The target is a PadR family transcriptional regulator from Acetobacter. The site on it spans helices, strands and loops, and the binder is a 118-residue nanobody. Every structure and binding outcome here is a prediction from modelled complexes, not a measurement.

Target sequence: MAEPNLVQFRKGVLELCVLALLEHADAYGYEIANRLADAIDMGEGTIYPLMRRMQKEKVVVTYLVESPSGPPRKYYRLTEEGRQNLSRQKAAWTGFTRAVNAVLDAGQDGTS

Starting binder: QVQLVESGGGLVQAGGSLRLSCVVSGSVSTIIVTGWYRQAPGKQRELVAAIFGLGTIDYVDSVKGRFTISKDNAKKTVYLQMNSLKPEDTADYFCNLLLRGPRPYDVWGQGTQVTVSS

Modelled complex:
């Protein structure tokens, strides 16, 4: 298992990242995938299955938007359930990261 | 009510440049897409440039490298810089916003004519 810890951390936050991108804007799948590939190095092969699951779970809805090139683009929008899910996940992330950092810092040398 | 007012059109020789402006006024809900369309006489209206939800920009192939869409949120203005103009760019140009609402809906400007002479 090469680089297993980083892959697992990324997978654990991927849905939170998608929800956060959609909080302030509706967007199409490639745009979401590209933004997350840049930010956390996760590609389309991971993002699109997640988006499909989020749609099935009614966390997002989709609609088509005209494109100047190529076929219409599938846009994603948070539902009200999706917005509440984002709020819960943000709170959980904040609490989790604070707890983990406290444990990590407790083991460190205080000389620096 | 949202209103869009275009300006900057006119007559220009081939190879020339024009900058179209679109001033947005009124109470604007969340913008899904900001776009410029054009329509030549007897032709279907076509989307030539768009800014999408996370800021991605795309163009119809015939204007790539020549046209640039941009916006200034402080001035509530959308621009289309058109360089290296060709006679086939002659058309009415329309500013468009796709707004969120309960269902997505379009708002259109009145249009501004661009005529490119050979």
């Amino acid at each position: 298992m090469a680089e297993p810890n980083l892959v697992q951390f990324r997978k654990g936050v991927l849905e939170l990242c998608v929800l956060a991108l959609l909080e302030h804007a509706d967007a199409y799948g490639y745009e979401i995938a590209n933004r997350l590939a840049d930010a956390i190095d996760m590609g389309e092969g991971t993002i699109y299955p997640l988006m499909r699951r989020m749609q099935k779970e009614k966390v997002v809805v989709t609609y088509l938007v005209e494109s100047p090139s190529g076929p219409p683009r599938k846009y994603y929008r948070l539902t009200e359930e999706g917005r509440q899910n984002l709020s819960r996940q943000k709170a959980a992330w904040t609490g989790f990261t604070r707890a983990v950092n406290a444990v990590l810092d407790a083991g460190q040398d205080g000389t620096s | 009510q949202v209103q869009l007012v275009e300006s900057g059109g006119g007559l220009v020789q081939a190879g020339g440049s024009l900058r179209l402006s679109c001033v947005v006024s009124g109470s604007v809900s969340t913008i899904i897409v900001t776009g410029w369309y054009r329509q030549a006489p007897g032709k279907q209206r076509e989307l030539v440039a768009a800014i999408f939800g996370l800021g991605t920009i795309d163009y119809v192939d015939s204007v790539k490298g020549r046209f640039t869409i941009s916006k200034d949120n402080a001035k509530k203005t959308v621009y289309l810089q058109m360089n290296s103009l060709k006679p086939e760019d002659t058309a009415d140009y329309f500013c468009n916003l796709l707004l969120r609402g309960p269902r997505p809906y379009d708002v259109w400007g009145q249009g501004t004519q661009v005529t490119v002479s050979s």

Numbering runs sequentially along each chain, not by an antibody scheme. Mutated residues belong to the binder, and the partners they contact belong to the target. Each variant is made from and compared with the reference, the best design so far.

## Variant 1

Problem: Binder D58 touches target P68, hydrogen-bonds to S69 and forms a salt bridge with R73. Binder R100 pairs with D26 and contacts R77, close to the like charges of R77 and R83. With D58->N + R100->I, does the binder hold on any differently?

Solution: Yes, its predicted hold is far weaker. No reliable pose emerges. Each mutation removes a salt-bridging charge, a plausible cause, though their effects cannot be separated.

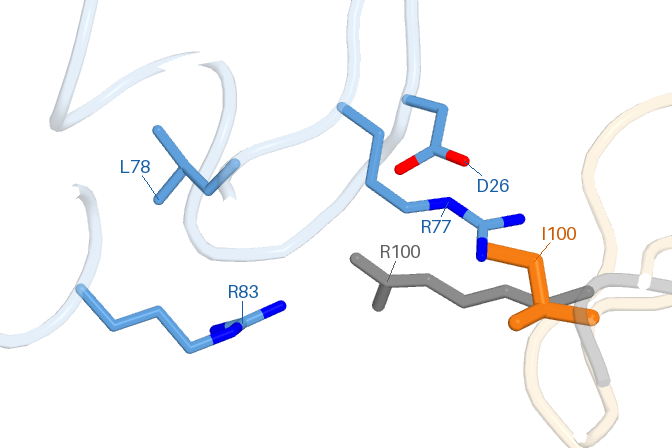
R100->I overlaid on the reference pose near target D26, R77 and R83, with the old side chain gray, the new one orange and target residues blue. In every panel, a dashed line is a polar contact in that particular model; a bond that most other predictions lack is treated as absent in the text.

## Variant 2

Problem: T56 hydrogen-bonds to target E31 through both side chain and backbone, D58 pairs with R73, and G101 has a backbone hydrogen bond to R77. Does T56->V + D58->G + G101->M hurt binding?

Solution: Yes, predicted binding suffers badly, and the binder's placement is uncertain. Valine lacks threonine's hydroxyl and glycine lacks aspartate's charge, so lost polar contacts may be responsible.

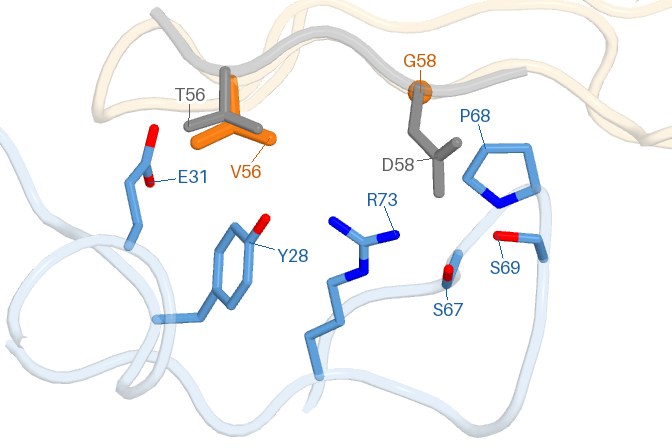
T56->V + D58->G overlaid on the reference pose near target E31, S69 and R73.

## Variant 3

Problem: L54 rests against target A27, E31 and I32, with backbone hydrogen bonds to E31 and R35. D58 meets P68, S69 and R73. What is the call on L54->D + D58->Y: keep, cut or indifferent?

Solution: Cut; modelled binding worsens greatly. The new contacts cannot be assigned, but an aspartate at 54 probably repels target E31, and tyrosine cannot replace the salt bridge.

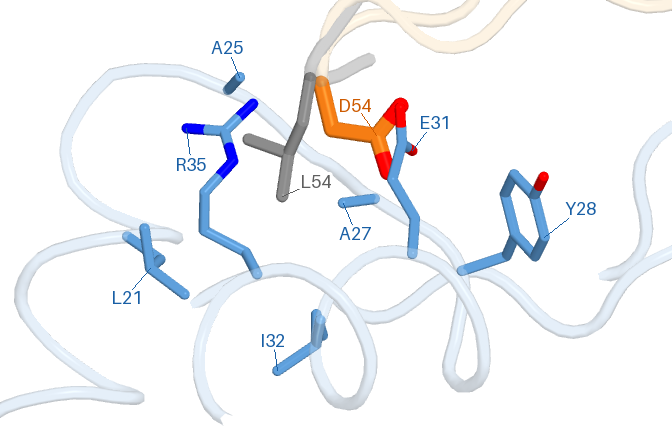
L54->D overlaid on the reference pose near target A27, E31, I32 and R35.

## Variant 4

Problem: G55 and T56 both hydrogen-bond to target E31. Which tag fits G55->K + T56->L: better, worse or tie?

Solution: Worse, by a wide predicted margin, with no dependable pose. Although lysine could attract E31, larger side chains may crowd this glycine-rich stretch of CDR2, and leucine offers no hydroxyl.

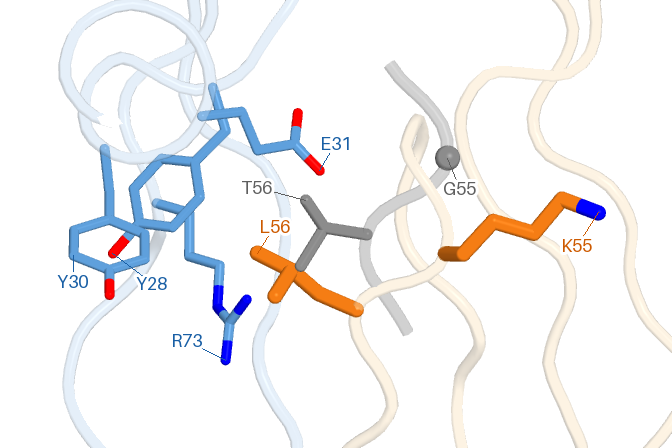
G55->K + T56->L with target Y28, Y30, E31 and R73.

## Variant 5

Problem: R103 and D106, in CDR3, make no lasting contact with the target. In brief, what is the expected effect of R103->E + D106->H?

Solution: It is expected to enhance binding, and both mutations enter the reference. Neither new residue steadily touches the target, and binder R100 loses its backbone hydrogen bond to R77. The contacts do not explain the gain.

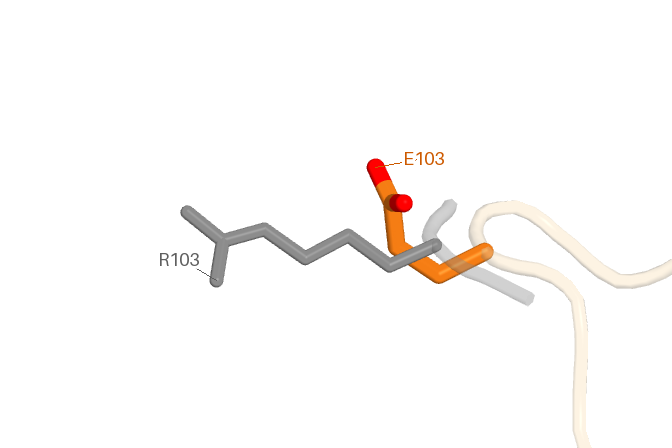
R103->E, with no target residue near enough to draw.

## Variant 6

Problem: Y59 grazes target P68 and S69, G101 has a backbone hydrogen bond to R77, and P104 lies against Y63. True or false: Y59->F + G101->P + P104->Y outperforms the reference.

Solution: False; they are predicted to roughly tie, so the reference stays. F59 remains peripheral, P101 loses R77, and Y104 keeps Y63 while adding packing and a hydrogen bond with R77. The gain may offset the loss.

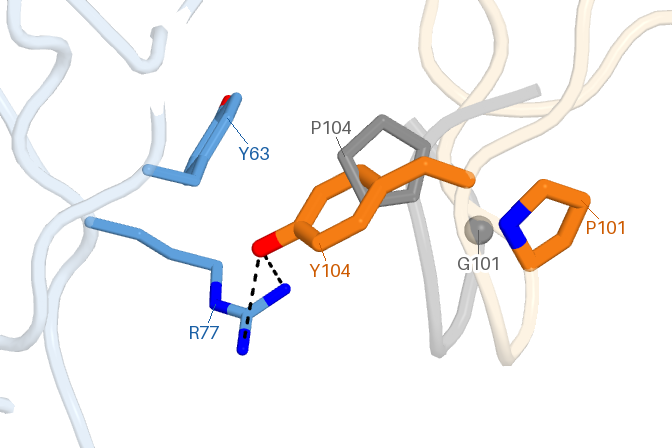
G101->P + P104->Y with target Y63 and R77.

## Variant 7

Problem: F52 nestles among target Y28, P68, R73 and Y75. G55 bonds to E31, and D58 to S69 and R73. If we swap in F52->K + G55->E + D58->S, does the grip change?

Solution: Yes, the modelled grip loosens sharply. K52 touches Y28 and hydrogen-bonds to S67, but sits near positive R73. E55 only brushes E31, and S58 retains just P68. Binder G53 also loses its bond to Y75. Repulsion probably compounds the lost packing and polar bonds.

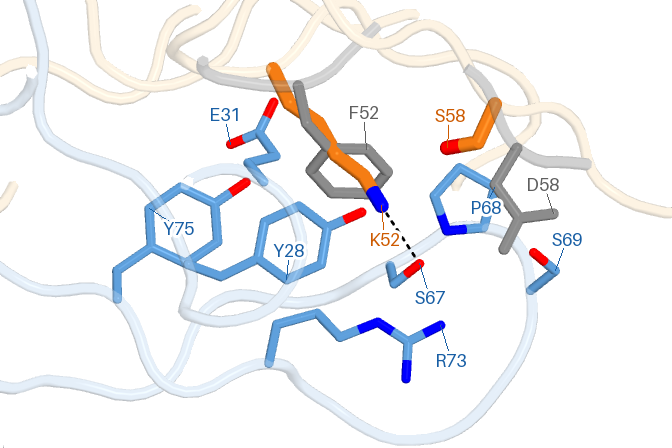
F52->K + D58->S with target Y28, S67, P68 and R73.

## Variant 8

Problem: F52 sits between target Y28, P68, R73 and Y75, G53 has a backbone hydrogen bond to Y75, and L54 covers A27, E31, I32 and R35. Does F52->I + G53->D + L54->E hurt binding?

Solution: Yes, severely in the prediction. I52 touches only R73. D53 bonds to Y75, but both new acids lie near target E31, which loses its backbone hydrogen bonds with binder G55 and T56. Like charges likely disrupt that network.

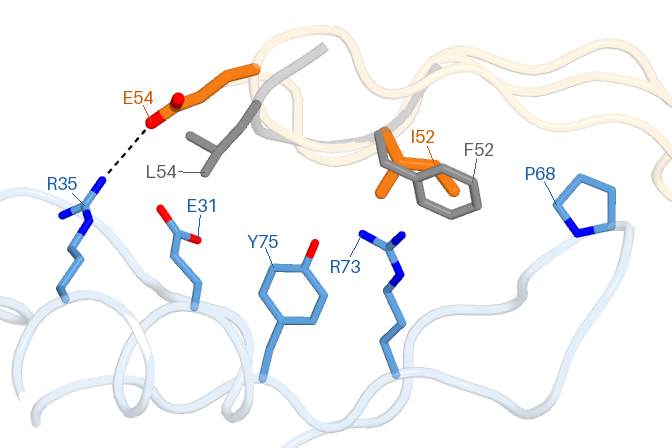
F52->I + L54->E near target E31, R35 and R73, with the old binder overlaid on the new pose.

## Variant 9

Problem: F52 and D58 both engage target P68 and R73. Should F52->I + D58->N be kept, cut or treated with indifference?

Solution: Cut; computed binding falls steeply, and no trustworthy pose appears. Isoleucine stays hydrophobic and asparagine stays polar, which suggests that this patch needs the aromatic ring, the negative charge or both.

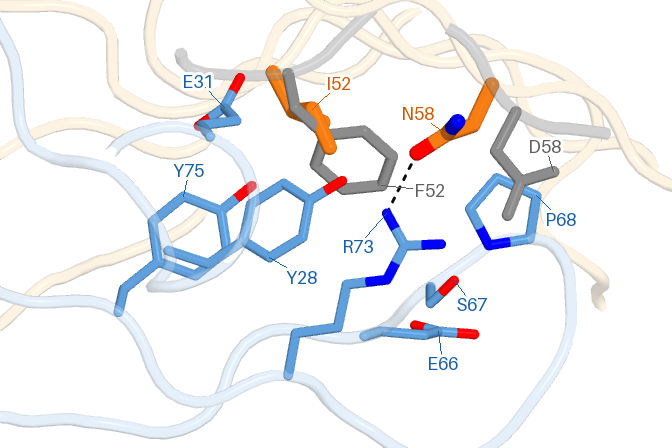
F52->I + D58->N with target Y28, P68, R73 and Y75.

## Variant 10

Problem: G55 bonds to target E31, Y59 skims P68 and S69, and R100 pairs with D26 while leaning on R77. Tag G55->R + Y59->I + R100->N: better, worse or tie?

Solution: Worse, and predicted to be far worse. The binder cannot be placed confidently. Losing the D26 salt bridge or glycine's backbone freedom could account for this.

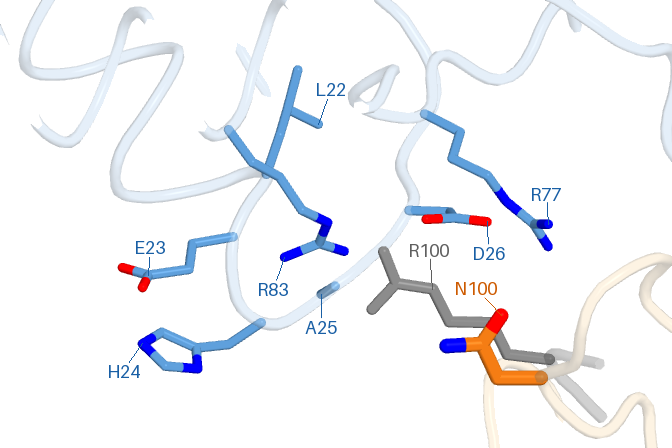
R100->N overlaid on the reference pose near target D26, R77 and R83.

## Variant 11

Problem: F52 contacts target Y28, P68, R73 and Y75, while D58 balances the charge of R73. What effect should we expect from F52->L + D58->F?

Solution: It is expected to diminish binding greatly. The pose shifts: L52 meets E31, F58 has no steady partner, and binder Y37 and L47 let go of target E66. Hydrophobic bulk alone seems a poor substitute for the original ring and charge.

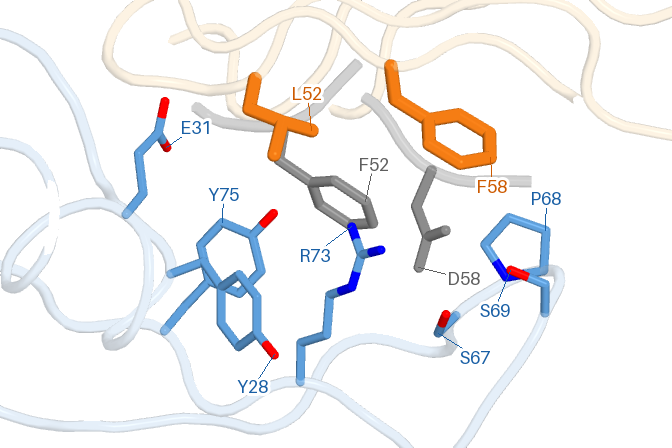
F52->L + D58->F with target E31, P68, S69 and R73.

## Variant 12

Problem: T30, in CDR1, lightly touches target H24. In CDR2, I57 has no steady partner and Y59 brushes P68 and S69. True or false: T30->I + I57->K + Y59->H beats the reference.

Solution: True, it is predicted to bind better and becomes the reference. The mutated positions remain peripheral. Binder I32 gains a backbone hydrogen bond to Y75, while binder Y37 loses packing against E66. The benefit may be indirect, and no single mutation can be credited.

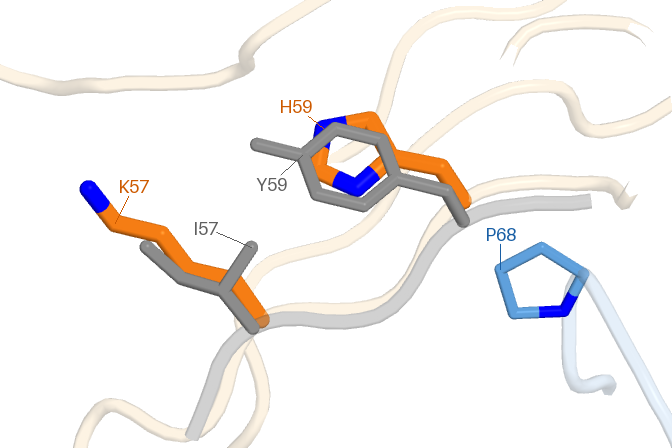
I57->K + Y59->H with target P68.

## Variant 13

Problem: In CDR1, binder I32 lies against target Y63 and Y75, with a backbone hydrogen bond to the latter. V33 scarcely reaches V65 and Y75. Does swapping in I32->V + V33->F alter the hold?

Solution: Yes, the predicted hold improves, and both mutations are carried forward. V32 trades Y63 for D26 and keeps Y75, while F33 takes over packing against V65 from binder L98. Binder R100 gains hydrogen bonds to the backbones of L22 and E23 and recovers its backbone bond to R77. Redistributing bulk plausibly seats CDR1 and CDR3 better.

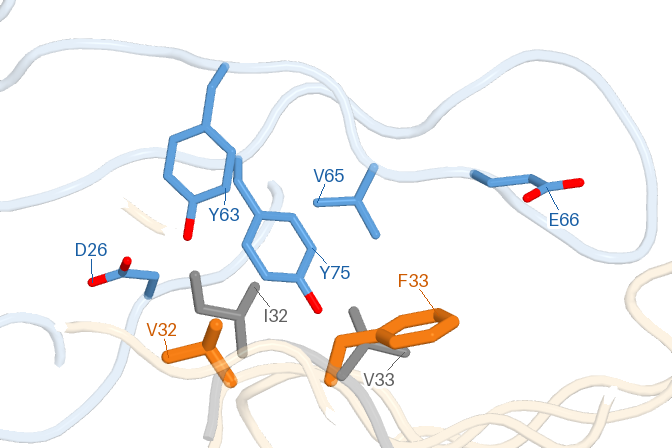
I32->V + V33->F with target D26, Y63, V65 and Y75.

## Variant 14

Problem: V32 contacts target D26 and Y75, F52 meets Y28, S67, P68, R73 and Y75, and G101 bonds to R77. Does V32->S + F52->I + G101->T harm binding?

Solution: Yes, the predicted harm is large. S32 hydrogen-bonds to D26 but leaves Y75, I52 keeps only R73 and Y75, and T101 preserves its backbone bond. Binder G53 and G55 lose their bonds to E31, and binder R100 its bond to R77. Reduced packing may loosen the neighbouring loops.

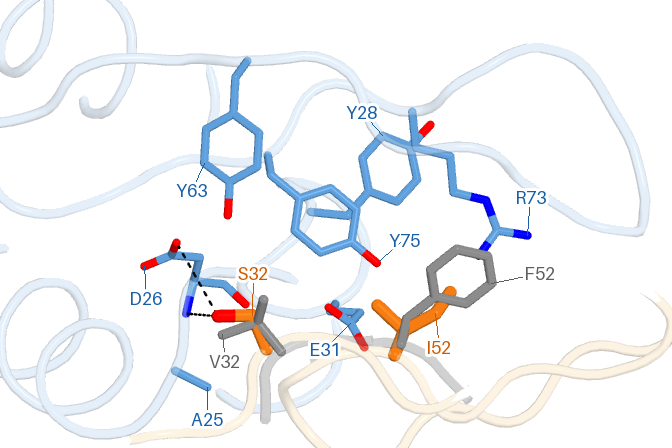
V32->S + F52->I with target D26, Y28, R73 and Y75.

## Variant 15

Problem: A50 touches target P68, L54 rests on A27, E31, I32 and R35, and P102 has a backbone hydrogen bond to R77. Your call on A50->I + L54->A + P102->Y: keep, cut or indifferent?

Solution: Cut; predicted binding is much poorer, and the pose is unresolved. Alanine may underfill leucine's space and isoleucine may crowd P68, while the part played by Y102 is unclear.

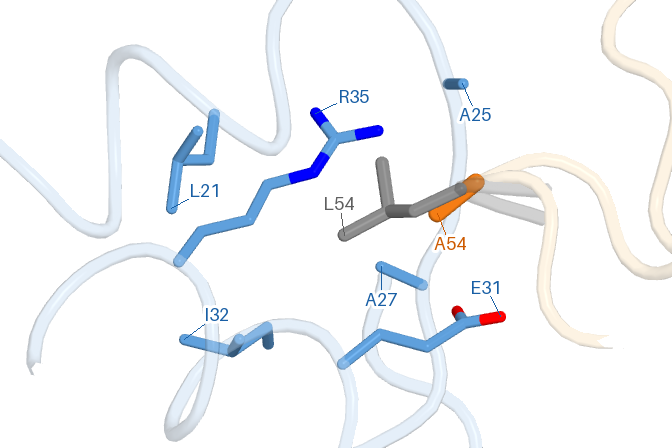
L54->A with target A27, E31, I32 and R35.

## Variant 16

Problem: V32 sits against target D26 and Y75, and L54 against target A27, E31, I32 and R35. Is V32->F + L54->N better, worse or a tie?

Solution: Worse, with a large computed drop and no reliable placement. Phenylalanine may be too bulky at 32, and polar asparagine probably replaces leucine's packing poorly.

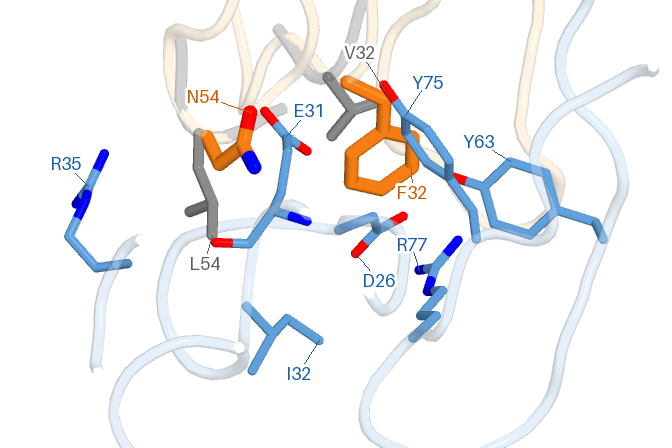
V32->F + L54->N overlaid on the reference pose near target D26, I32, R35 and Y75.

## Variant 17

Problem: F33 presses on target V65, T56 bonds to E31, and L98 grazes Y63 and V65. Briefly, what is the expected effect of F33->Y + T56->S + L98->V?

Solution: It is expected to diminish binding, so the reference stays. Y33 and S56 preserve their contacts, but V98 has no steady partner. Binder V32 moves from D26 to Y63, Y37 regains packing against E66, and R100 loses its bonds to L22 and E23. These conservative changes may unsettle the fit around target D26.

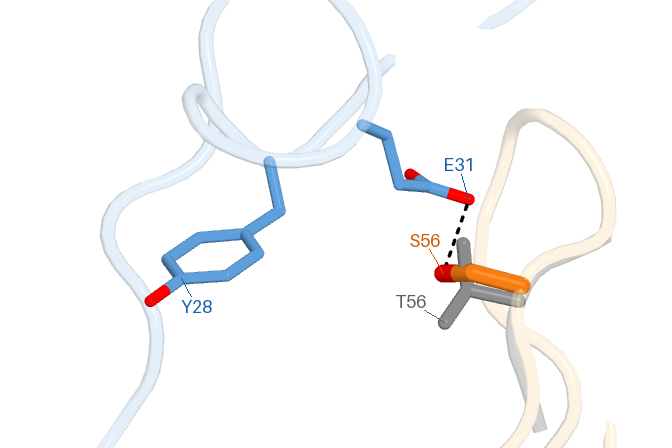
T56->S with target Y28 and E31.

## The resulting design

The best design is variant 13, predicted to bind far better than the start. It carries T30->I + I32->V + V33->F + I57->K + Y59->H + R103->E + D106->H.

Final binder: QVQLVESGGGLVQAGGSLRLSCVVSGSVSIIVFTGWYRQAPGKQRELVAAIFGLGTKDHVDSVKGRFTISKDNAKKTVYLQMNSLKPEDTADYFCNLLLRGPEPYHVWGQGTQVTVSS

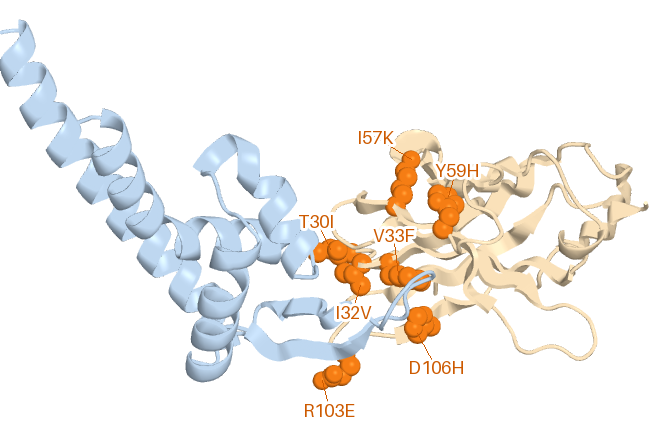
The final complex, with the target pale blue, the binder pale orange and side chains that differ from the start as orange spheres.

## What the target wants

Because the mutations come in groups, preferences at single positions are inferences. The predictions favor an intact CDR2 core: an aromatic F52 against target Y28, P68, R73 and Y75, a hydrophobic L54 against target A27 and I32, and an acidic D58 paired with target R73. Binder glycines at 53 and 55 and a hydroxyl at 56 suit the hydrogen bonds around target E31.

Around that core, they favor a compact nonpolar V32 beside an aromatic F33 that reaches target V65, and a positive R100 facing target D26. Framework Y37 and L47 contact target E66, though neither is varied.

The predictions argue against acids near target E31, a positive charge near target R73, loss of either salt bridge, and smaller or polar replacements at 52 and 54. They favor refining CDR1 and peripheral positions while leaving the core in place.